Minibinder design against a bacterial extradiol dioxygenase subunit B domain

The site on this target, a bacterial protein containing a class III extradiol ring-cleavage dioxygenase subunit B domain, poses a mixed chemical problem. Its strands present backbone groups that need hydrogen-bond partners, while nearby side chains range from nonpolar to charged. A binder has to cover the greasy surface without leaving polar groups buried and unpaired. All structures and effects on binding here come from a computer model's assessment of the interface, and none is measured.

Target sequence: MPGPPLTPLSRVWQFGEALRKACDEEAEKIAIVGTGGISHWPATPDSGKINEAWDRSFLDQLMQQDKDKLLSYIDEEVYAQAGQGGFEIRTLIAAAAAAKGKGDLQFYTAELPIFAVGCTVARFDISV

Starting binder, 78 residues: QDIELRSVKRTVKDSDGKTWTEKYQLLVDKKGRLKARVSLTPDDSDKPTTLDIPMPHHSGLPGIHVIKLGPNIIIVIN

Modelled complex:
């Protein structure tokens, strides 16, 4: 697995929690938007590949706020299963940590392969 | 002008008890670029606040974005 060390997922979670605390202190209504991932292989011969089964498993864990499973991902296995682009789940994990509430998947589709990603929108309950 | 591939609409309440209509769309522009659109309409207005988010493989970068919008919500888009 090439590249510099990645931020540990526990630190990503802590960042999301801190972000939520900062936003809760603001007088204005604020949306937090996480973008990135899920499985994709940018700038490689595998560009266009999507691992839908992996994506859906990750999204289930994300929607359920399953912190233990979300923090259990091993970078080498993410790289193998979801590509270098799969490391971007860090932004999604931070967003879930900021939300605290469960997510609600609005849509996911891997049926549009020209876009080279499972197109996903979810929202989270922030009432907690 | 944009082509709508997916659309979901829901009604939510914010922390003050105010009701909002949320609309989530997956769109393709004239150049074939994918984007998500979030439209938030409070029940005391007919004018939505709209945010267009490019999907990562065309012009968007992965990240966390903090945006001043209607209800406090957290949206995950890829």
């Amino acid at each position: 697995m090439p590249g510099p060390p990645l931020t540990p997922l526990s630190r990503v979670w802590q960042f999301g929690e801190a972000l939520r605390k900062a936003c809760d202190e603001e007088a204005e209504k604020i949306a937090i938007v996480g973008t990135g991932g899920i499985s994709h292989w940018p700038a490689t011969p595998d560009s266009g590949k999507i691992n839908e089964a992996w994506d859906r498993s990750f999204l289930d864990q994300l929607m359920q706020q399953d912190k233990d499973k979300l923090l259990s991902y091993i970078d080498e296995e993410v790289y193998a299963q979801a590509g270098q682009g799969g490391f971007e789940i860090r932004t999604l994990i931070a967003a879930a940590a900021a939300a605290k509430g469960k997510g609600d998947l609005q849509f996911y589709t891997a049926e549009l392969p020209i876009f080279a990603v499972g197109c996903t929108v979810a929202r989270f309950d922030i009432s907690v | 002008q944009d082509i709508e591939l997916r659309s979901v609409k829901r009604t939510v309440k914010d922390s003050d008890g105010k009701t909002w209509t949320e609309k989530y769309q997956l769109l393709v522009d004239k150049k074939g670029r994918l984007k998500a659109r979030v439209s938030l309409t409070p029940d005391d207005s007919d004018k939505p606040t709209t945010l267009d988010i490019p999907m990562p493989h065309h012009s968007g970068l992965p990240g966390i974005h903090v945006i001043k919008l209607g209800p406090n919500i957290i949206i995950v888009i890829n």

At the start, the binder's fifth and sixth strands pair with the target's backbone, notably along K29 to T35, while its first and second strands lie over target F107, C119 and R123. Every swap is in the binder, and each variant is built on and compared with the reference, the best design up to that point.

1. M55Q/K68R ranks about level with the reference and is not kept. Binder Q55 gives up methionine's packing on target C119, but lies against target F115 and V117 and hydrogen-bonds to the F115 backbone. Binder R68 keeps the salt bridge to target E28 and also reaches E26. The added polar contacts bring no net gain.

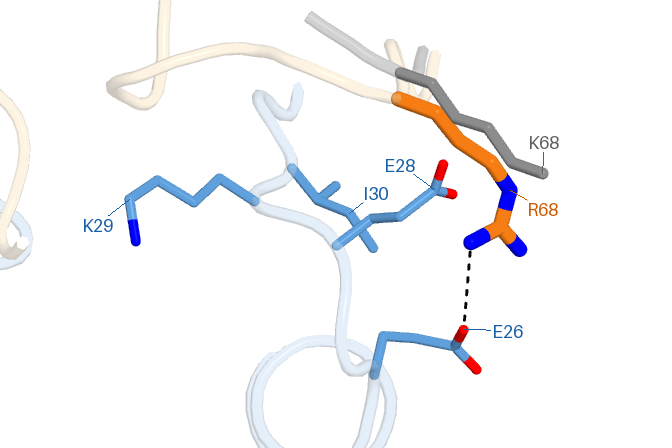
K68R near target E26, E28, K29 and I30, with the old side chain gray, the new one orange and target residues blue. Only one of the repeated predictions is pictured each time, with dashes for its possible hydrogen bonds; the text follows the consensus of the predictions, so the two can differ.

2. D16W leaves predicted affinity essentially unchanged, so the reference stands. The aspartate's salt bridge to target K29 goes, and the tryptophan finds no lasting partner. Elsewhere, binder I64 and V66 meet target A94 and L19. Either this loop's charge pair is worth little, or the new packing offsets its loss.

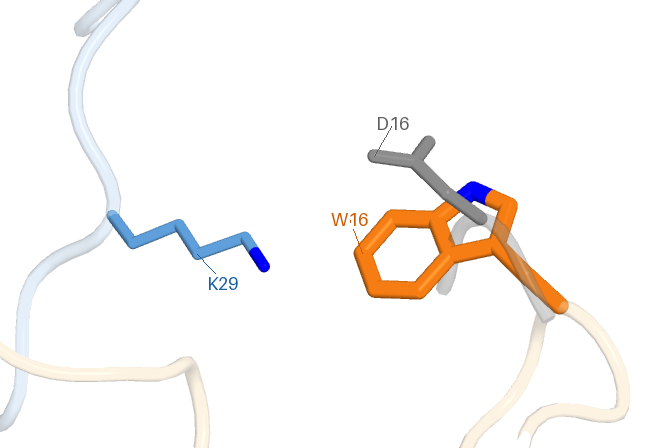
D16W beside target K29.

3. L61S/G63S also ranks about the same and is set aside. Binder S63 preserves glycine's backbone bonding to target T35 and adds a hydrogen bond to that residue, while binder S61 loses the backbone bond that leucine made there. This looks like an even trade around one threonine.

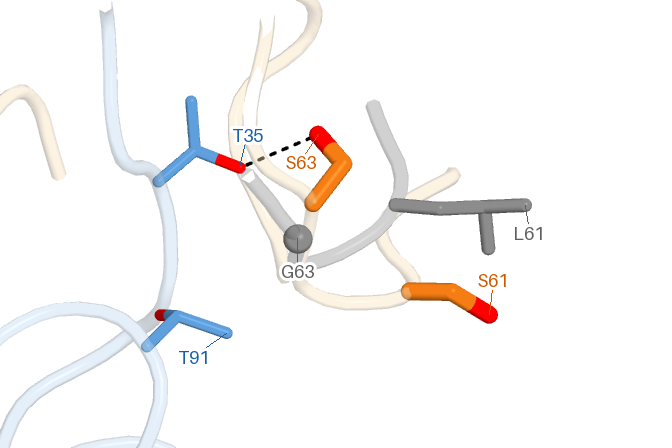
G63S and L61S with target T35 and T91.

4. With P62V, predicted affinity holds steady and the reference is unchanged. The proline rests on target E88, and valine extends that contact to G36 and T91. Binder I77 meanwhile leaves target V121, which may cancel any benefit of the wider packing.

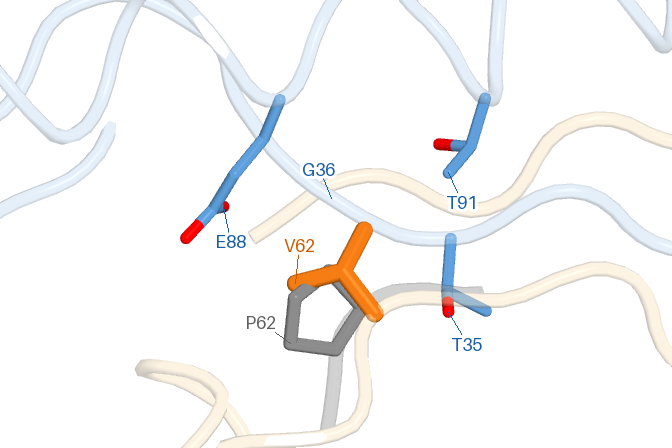
P62V among target T35, G36, E88 and T91.

5. V12I/L26T ranks worse and is dropped. Binder position 12 only grazes target R123 with either residue. Binder L26, however, spans target F107 and C119, and threonine reaches only F107. A shorter, more polar side chain on this nonpolar patch is the likelier cause, though the swaps are not tested separately.

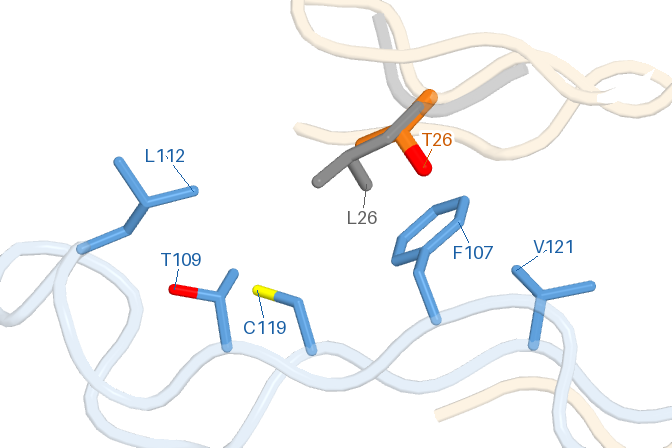
L26T with target F107, T109, L112, C119 and V121.

6. P71N is expected to enhance affinity and becomes the reference. The proline hardly meets target I30, and the asparagine only brushes K29, I30 and A31, so direct contacts do not explain the gain. Binder I64 picks up target A94 and binder I75 picks up target R123, while binder N72 leaves target I126. Removing proline's ring frees the backbone and restores an amide hydrogen, which may help the neighboring strands settle.

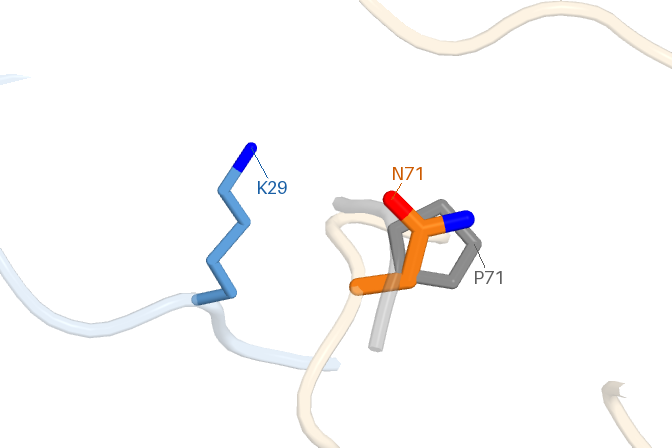
P71N beside target K29.

7. R10S/I77P ranks far worse and is discarded. The model cannot place this binder with confidence, so only the old contacts offer clues. Binder R10 forms a salt bridge with target D104, and binder I77 packs on target V33 and V121 while pairing with the G34 backbone. Serine cannot supply the charge, and proline has no amide hydrogen and fits poorly in a strand. Either change could be responsible.

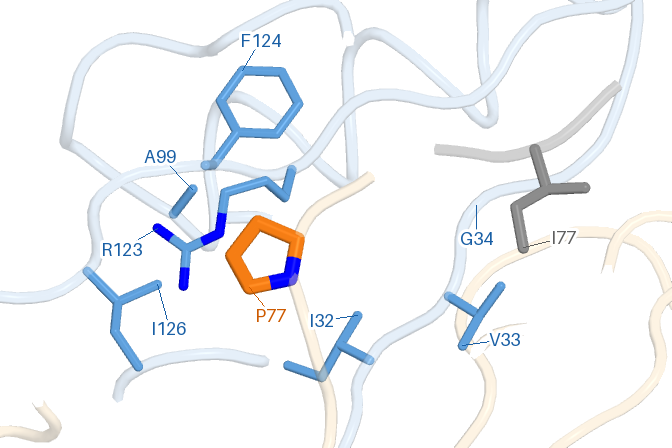
I77P, with the variant laid onto the earlier design's pose, near target I32, V33, G34, R123 and F124.

8. Predicted affinity falls with L69Q, which is not adopted. Leucine packs on target A31, whereas glutamine makes no stable contact, and the binder moves to a different pose. Binder Y24 gains target V33, and binder M55 gains target G36 and T120. But binder G63 loses its backbone bonding to target T35, and binder L34 comes off target C119. The new packing apparently does not repay those losses.

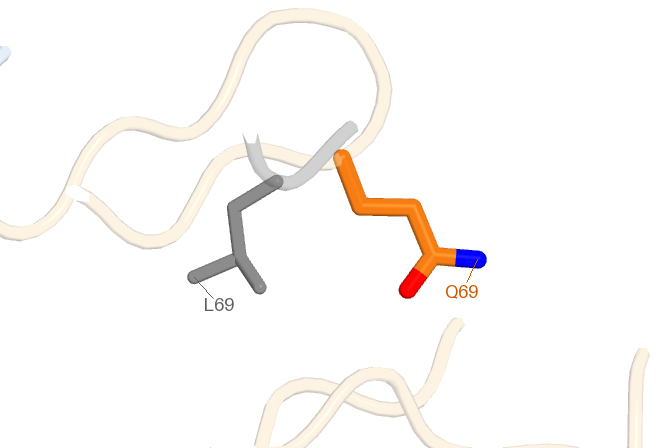
L69Q, with the old binder laid onto the new pose and no target residue close enough to draw.

9. R6K/I53V/L69Q ranks better and takes over as the reference. Binder K6 still lies on target F107 and T109, but lacks arginine's hydrogen bond to T109 and salt bridge to E111. Binder position 53 moves from target V33 to T35, and binder Q69 again has no steady partner. The pose shifts: binder G63 releases target T35, binder Y24 trades target R123 for V33, and binder L5 and V28 gain target F115. The sixth strand now pairs along target K29 to V33, where the fifth lay at the start. Since L69Q alone ranks worse, the gain depends on one or both of its companions, perhaps because they suit the shifted pose.

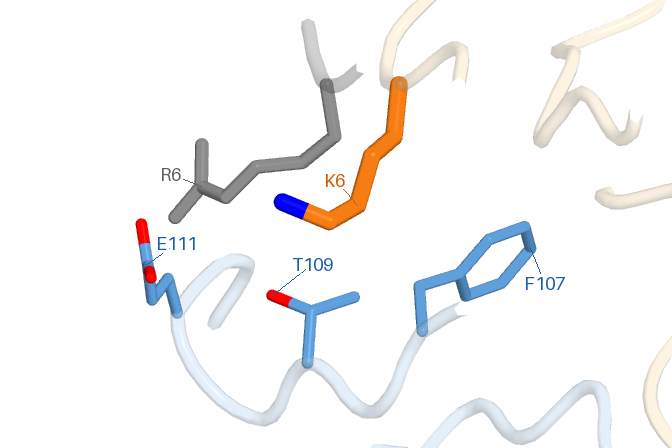
R6K with target F107, T109 and E111.

10. K13I/V28M/L61Y makes no clear difference to the ranking and is left behind. Binder positions 13 and 61 merely skim target K29 and T7, respectively, before and after. Binder M28 packs on target I114 where valine packed on F115, exchanging one nonpolar contact for another.

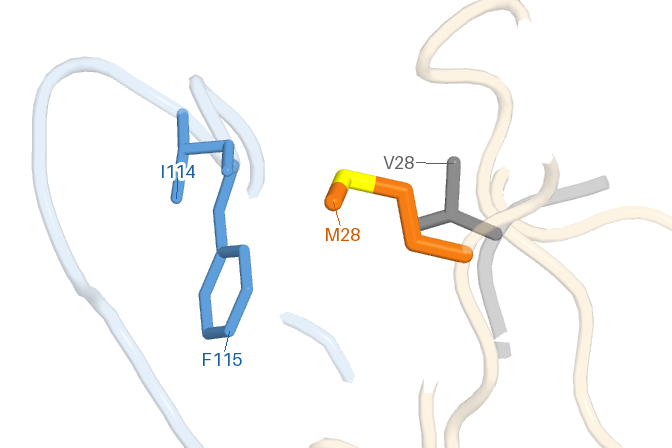
V28M with target I114 and F115.

11. L26F/A36G is expected to reduce affinity, and the reference stays. Binder F26 keeps target F107 and C119 and adds T120 and V121, while binder G36 loses alanine's slight touch on target V121. Other contacts rearrange, with binder V53, M55 and P56 leaving target T35, C119 and H40, respectively. The ring may crowd its neighbors, or glycine may loosen the binder's third strand.

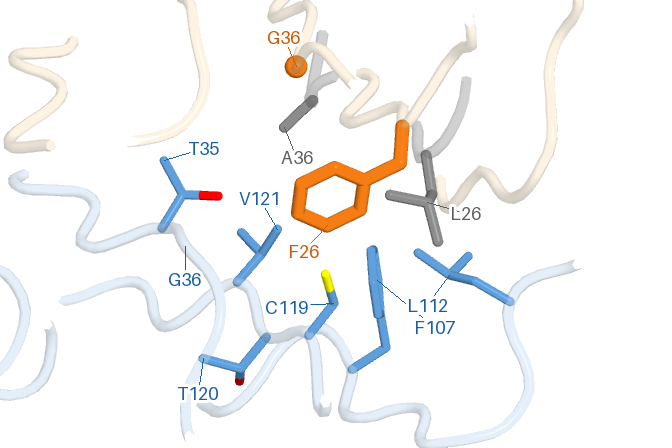
L26F and A36G with target T35, G36, F107, C119, T120 and V121.

12. M55W ranks worse and is not carried forward. Tryptophan retains methionine's contacts with target G36 and C119 and extends to T120 and V121. Although binder Y24 regains target R123, binder V53 loses target T35 and binder P56 loses target H40 and V117. The rigid indole probably displaces the surrounding loop. Glutamine, slender and flexible like methionine, was tolerated here in variant 1, albeit in the earlier pose.

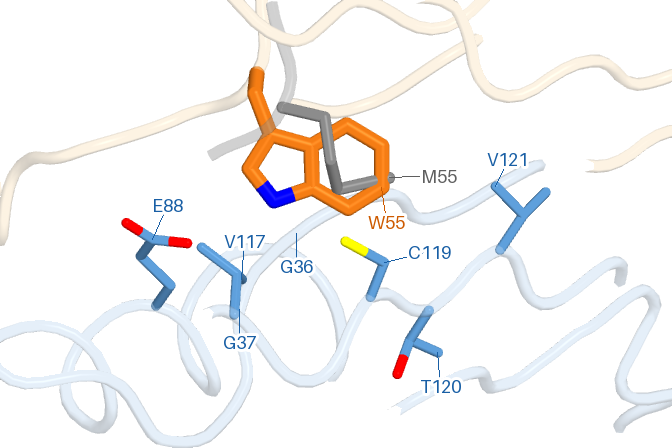
M55W with target G36, G37, V117, C119, T120 and V121.

13. Predicted affinity falls sharply with I74N, and the swap is rejected. Isoleucine packs on target V33, while asparagine contacts A31 instead. Distant contacts go too: binder L5 with target F115, binder P56 with target H40, and the backbone bond from binder H57 to target E88. Asparagine is polar and a poor strand former, so it plausibly unsettles the sixth strand and the interface built around it.

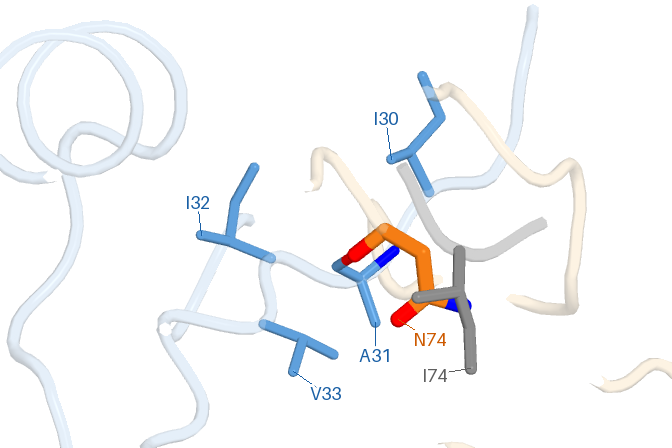
I74N with target I30, A31, I32 and V33.

14. H57R/P62L ranks on a par with the reference and does not replace it. Binder R57 keeps the backbone bond to target E88 and adds packing on E88 and T91, though no salt bridge. Binder L62 keeps proline's contacts with target F15 and T91 but loses A94, and binder H58 comes away from target H40 and P42. The loop seems able to rearrange at little net cost.

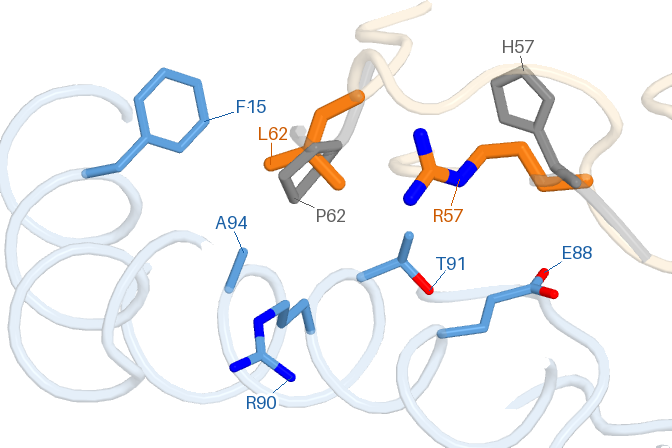
P62L and H57R with target F15, E88, R90, T91 and A94.

15. V53Y/I75M is expected to reduce affinity greatly and is abandoned. Binder I75 packs on target L19, I30 and I32 and pairs with the backbone of A31 and V33. Methionine keeps none of this, landing on target F124 as the pose shifts. Binder Y53 sits on target V33 instead of T35, binder H65 resumes its original pairing with V33, and binder L5 leaves target L112 and F115. Either larger side chain could be what disfavors the reference's strand pairing.

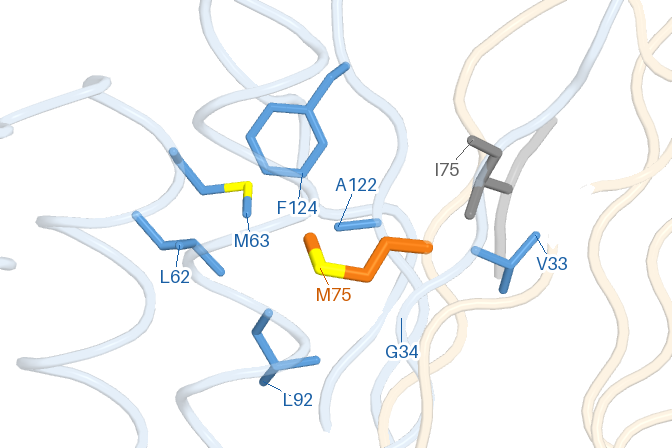
I75M, with the old binder laid onto the new pose, near target V33, G34, L92, A122 and F124.

16. R10M/L61S/I73Y ranks far below the reference, which stands. Binder M10 still touches target R123, without arginine's like-charge repulsion, but loses the salt bridge to D104. Binder Y73 keeps its backbone pairing with target K29 and A31, yet loses isoleucine's packing on E28 and I30. Binder position 61 remains barely in reach of target T7, so suspicion falls on the other two swaps without separating them.

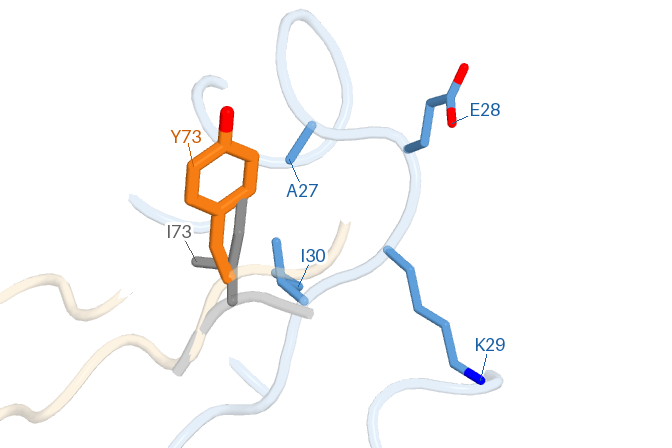
I73Y with target A27, E28, K29 and I30.

17. T50V leaves the ranking about where it is and is not retained. Neither residue has a consistent target contact. Binder Y24 gains packing and a hydrogen bond with target R123, with no evident benefit.

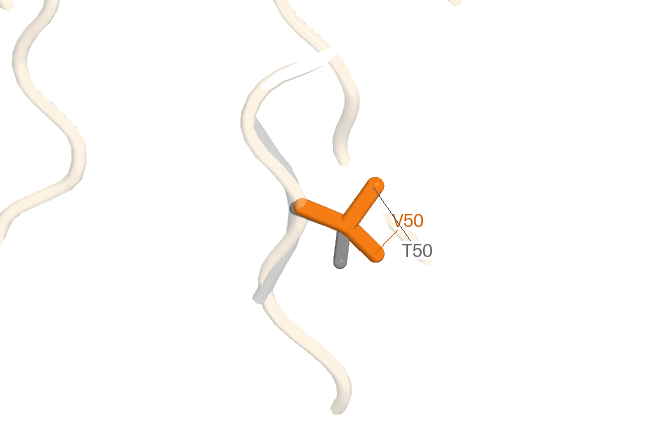
T50V, with no target residue close enough to draw.

18. With W20F/I75V, predicted affinity rises, and the variant becomes the reference. Binder position 20 stays clear of the target with either ring. Binder V75 gives up target I30 but keeps L19, I32 and the backbone pairing with A31 and V33. Binder K13 gains a backbone hydrogen bond to target K29, and binder K68 packs on target E28. The smaller branched residue may seat the strand more comfortably, although W20F could contribute through the binder's own fold.

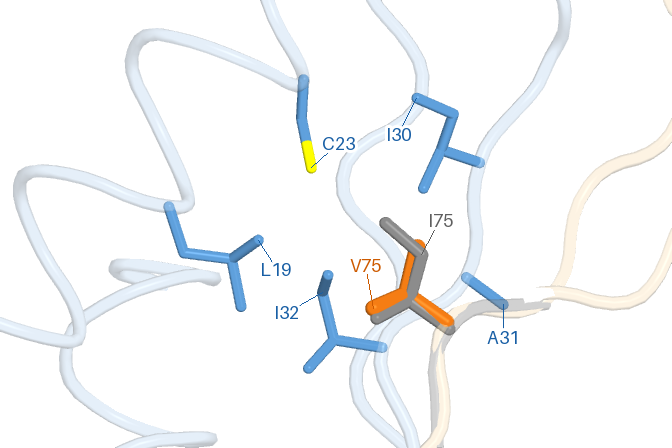
I75V with target L19, C23, I30, A31 and I32.

The best design overall is variant 18, which carries R6K/W20F/I53V/L69Q/P71N/I75V. It ranks far better than the start, and its interface is predicted with confidence.

Final sequence: QDIELKSVKRTVKDSDGKTFTEKYQLLVDKKGRLKARVSLTPDDSDKPTTLDVPMPHHSGLPGIHVIKQGNNIIVVIN

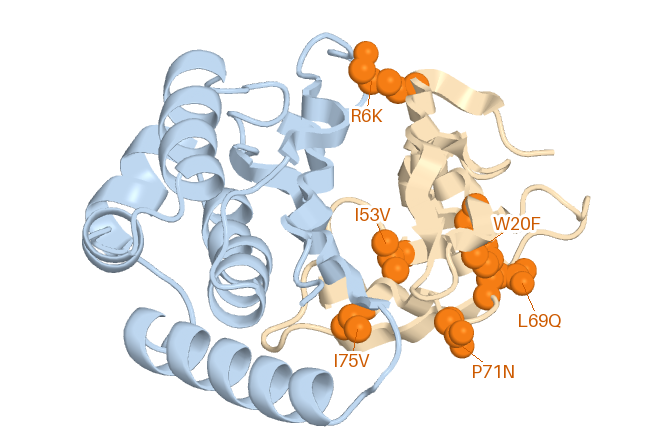
The final complex, with the target pale blue, the binder pale orange and side chains that differ from the start as orange spheres.

The predictions favor a binder whose last strand pairs with the target's backbone from K29 to T35 and carries branched nonpolar side chains. Binder I73 covers target E28 and I30, binder I74 covers target V33, binder V75 meets target L19 and I32, and binder I77 reaches the target's helices at L19, T91, A94 and A95. Asparagine at 74 is strongly disfavored. Tyrosine at 73, methionine at 75 and proline at 77 also warrant caution, though each appears only alongside other swaps. In the loop leading into this strand, asparagine is preferred to proline at 71.

Over target F107, F115 and C119, the predictions favor moderately sized nonpolar residues, such as binder L5, L26, L34 and M55. Tryptophan at 55 ranks worse despite touching more of the target, as do the variants with threonine or phenylalanine at 26. Binder V53, on target T35, is probably best kept small.

Among the charges, binder R10 opposite target D104 seems worth preserving, since both variants that remove it rank far worse, though both also alter the last strand. Binder E22 and K68 complement target R123 and E28. Binder positions 50, 57, 61 and 62 appear tolerant of the swaps tried. Above all, the predictions argue against gaining local contacts at the expense of the strand pairing and the packing around it.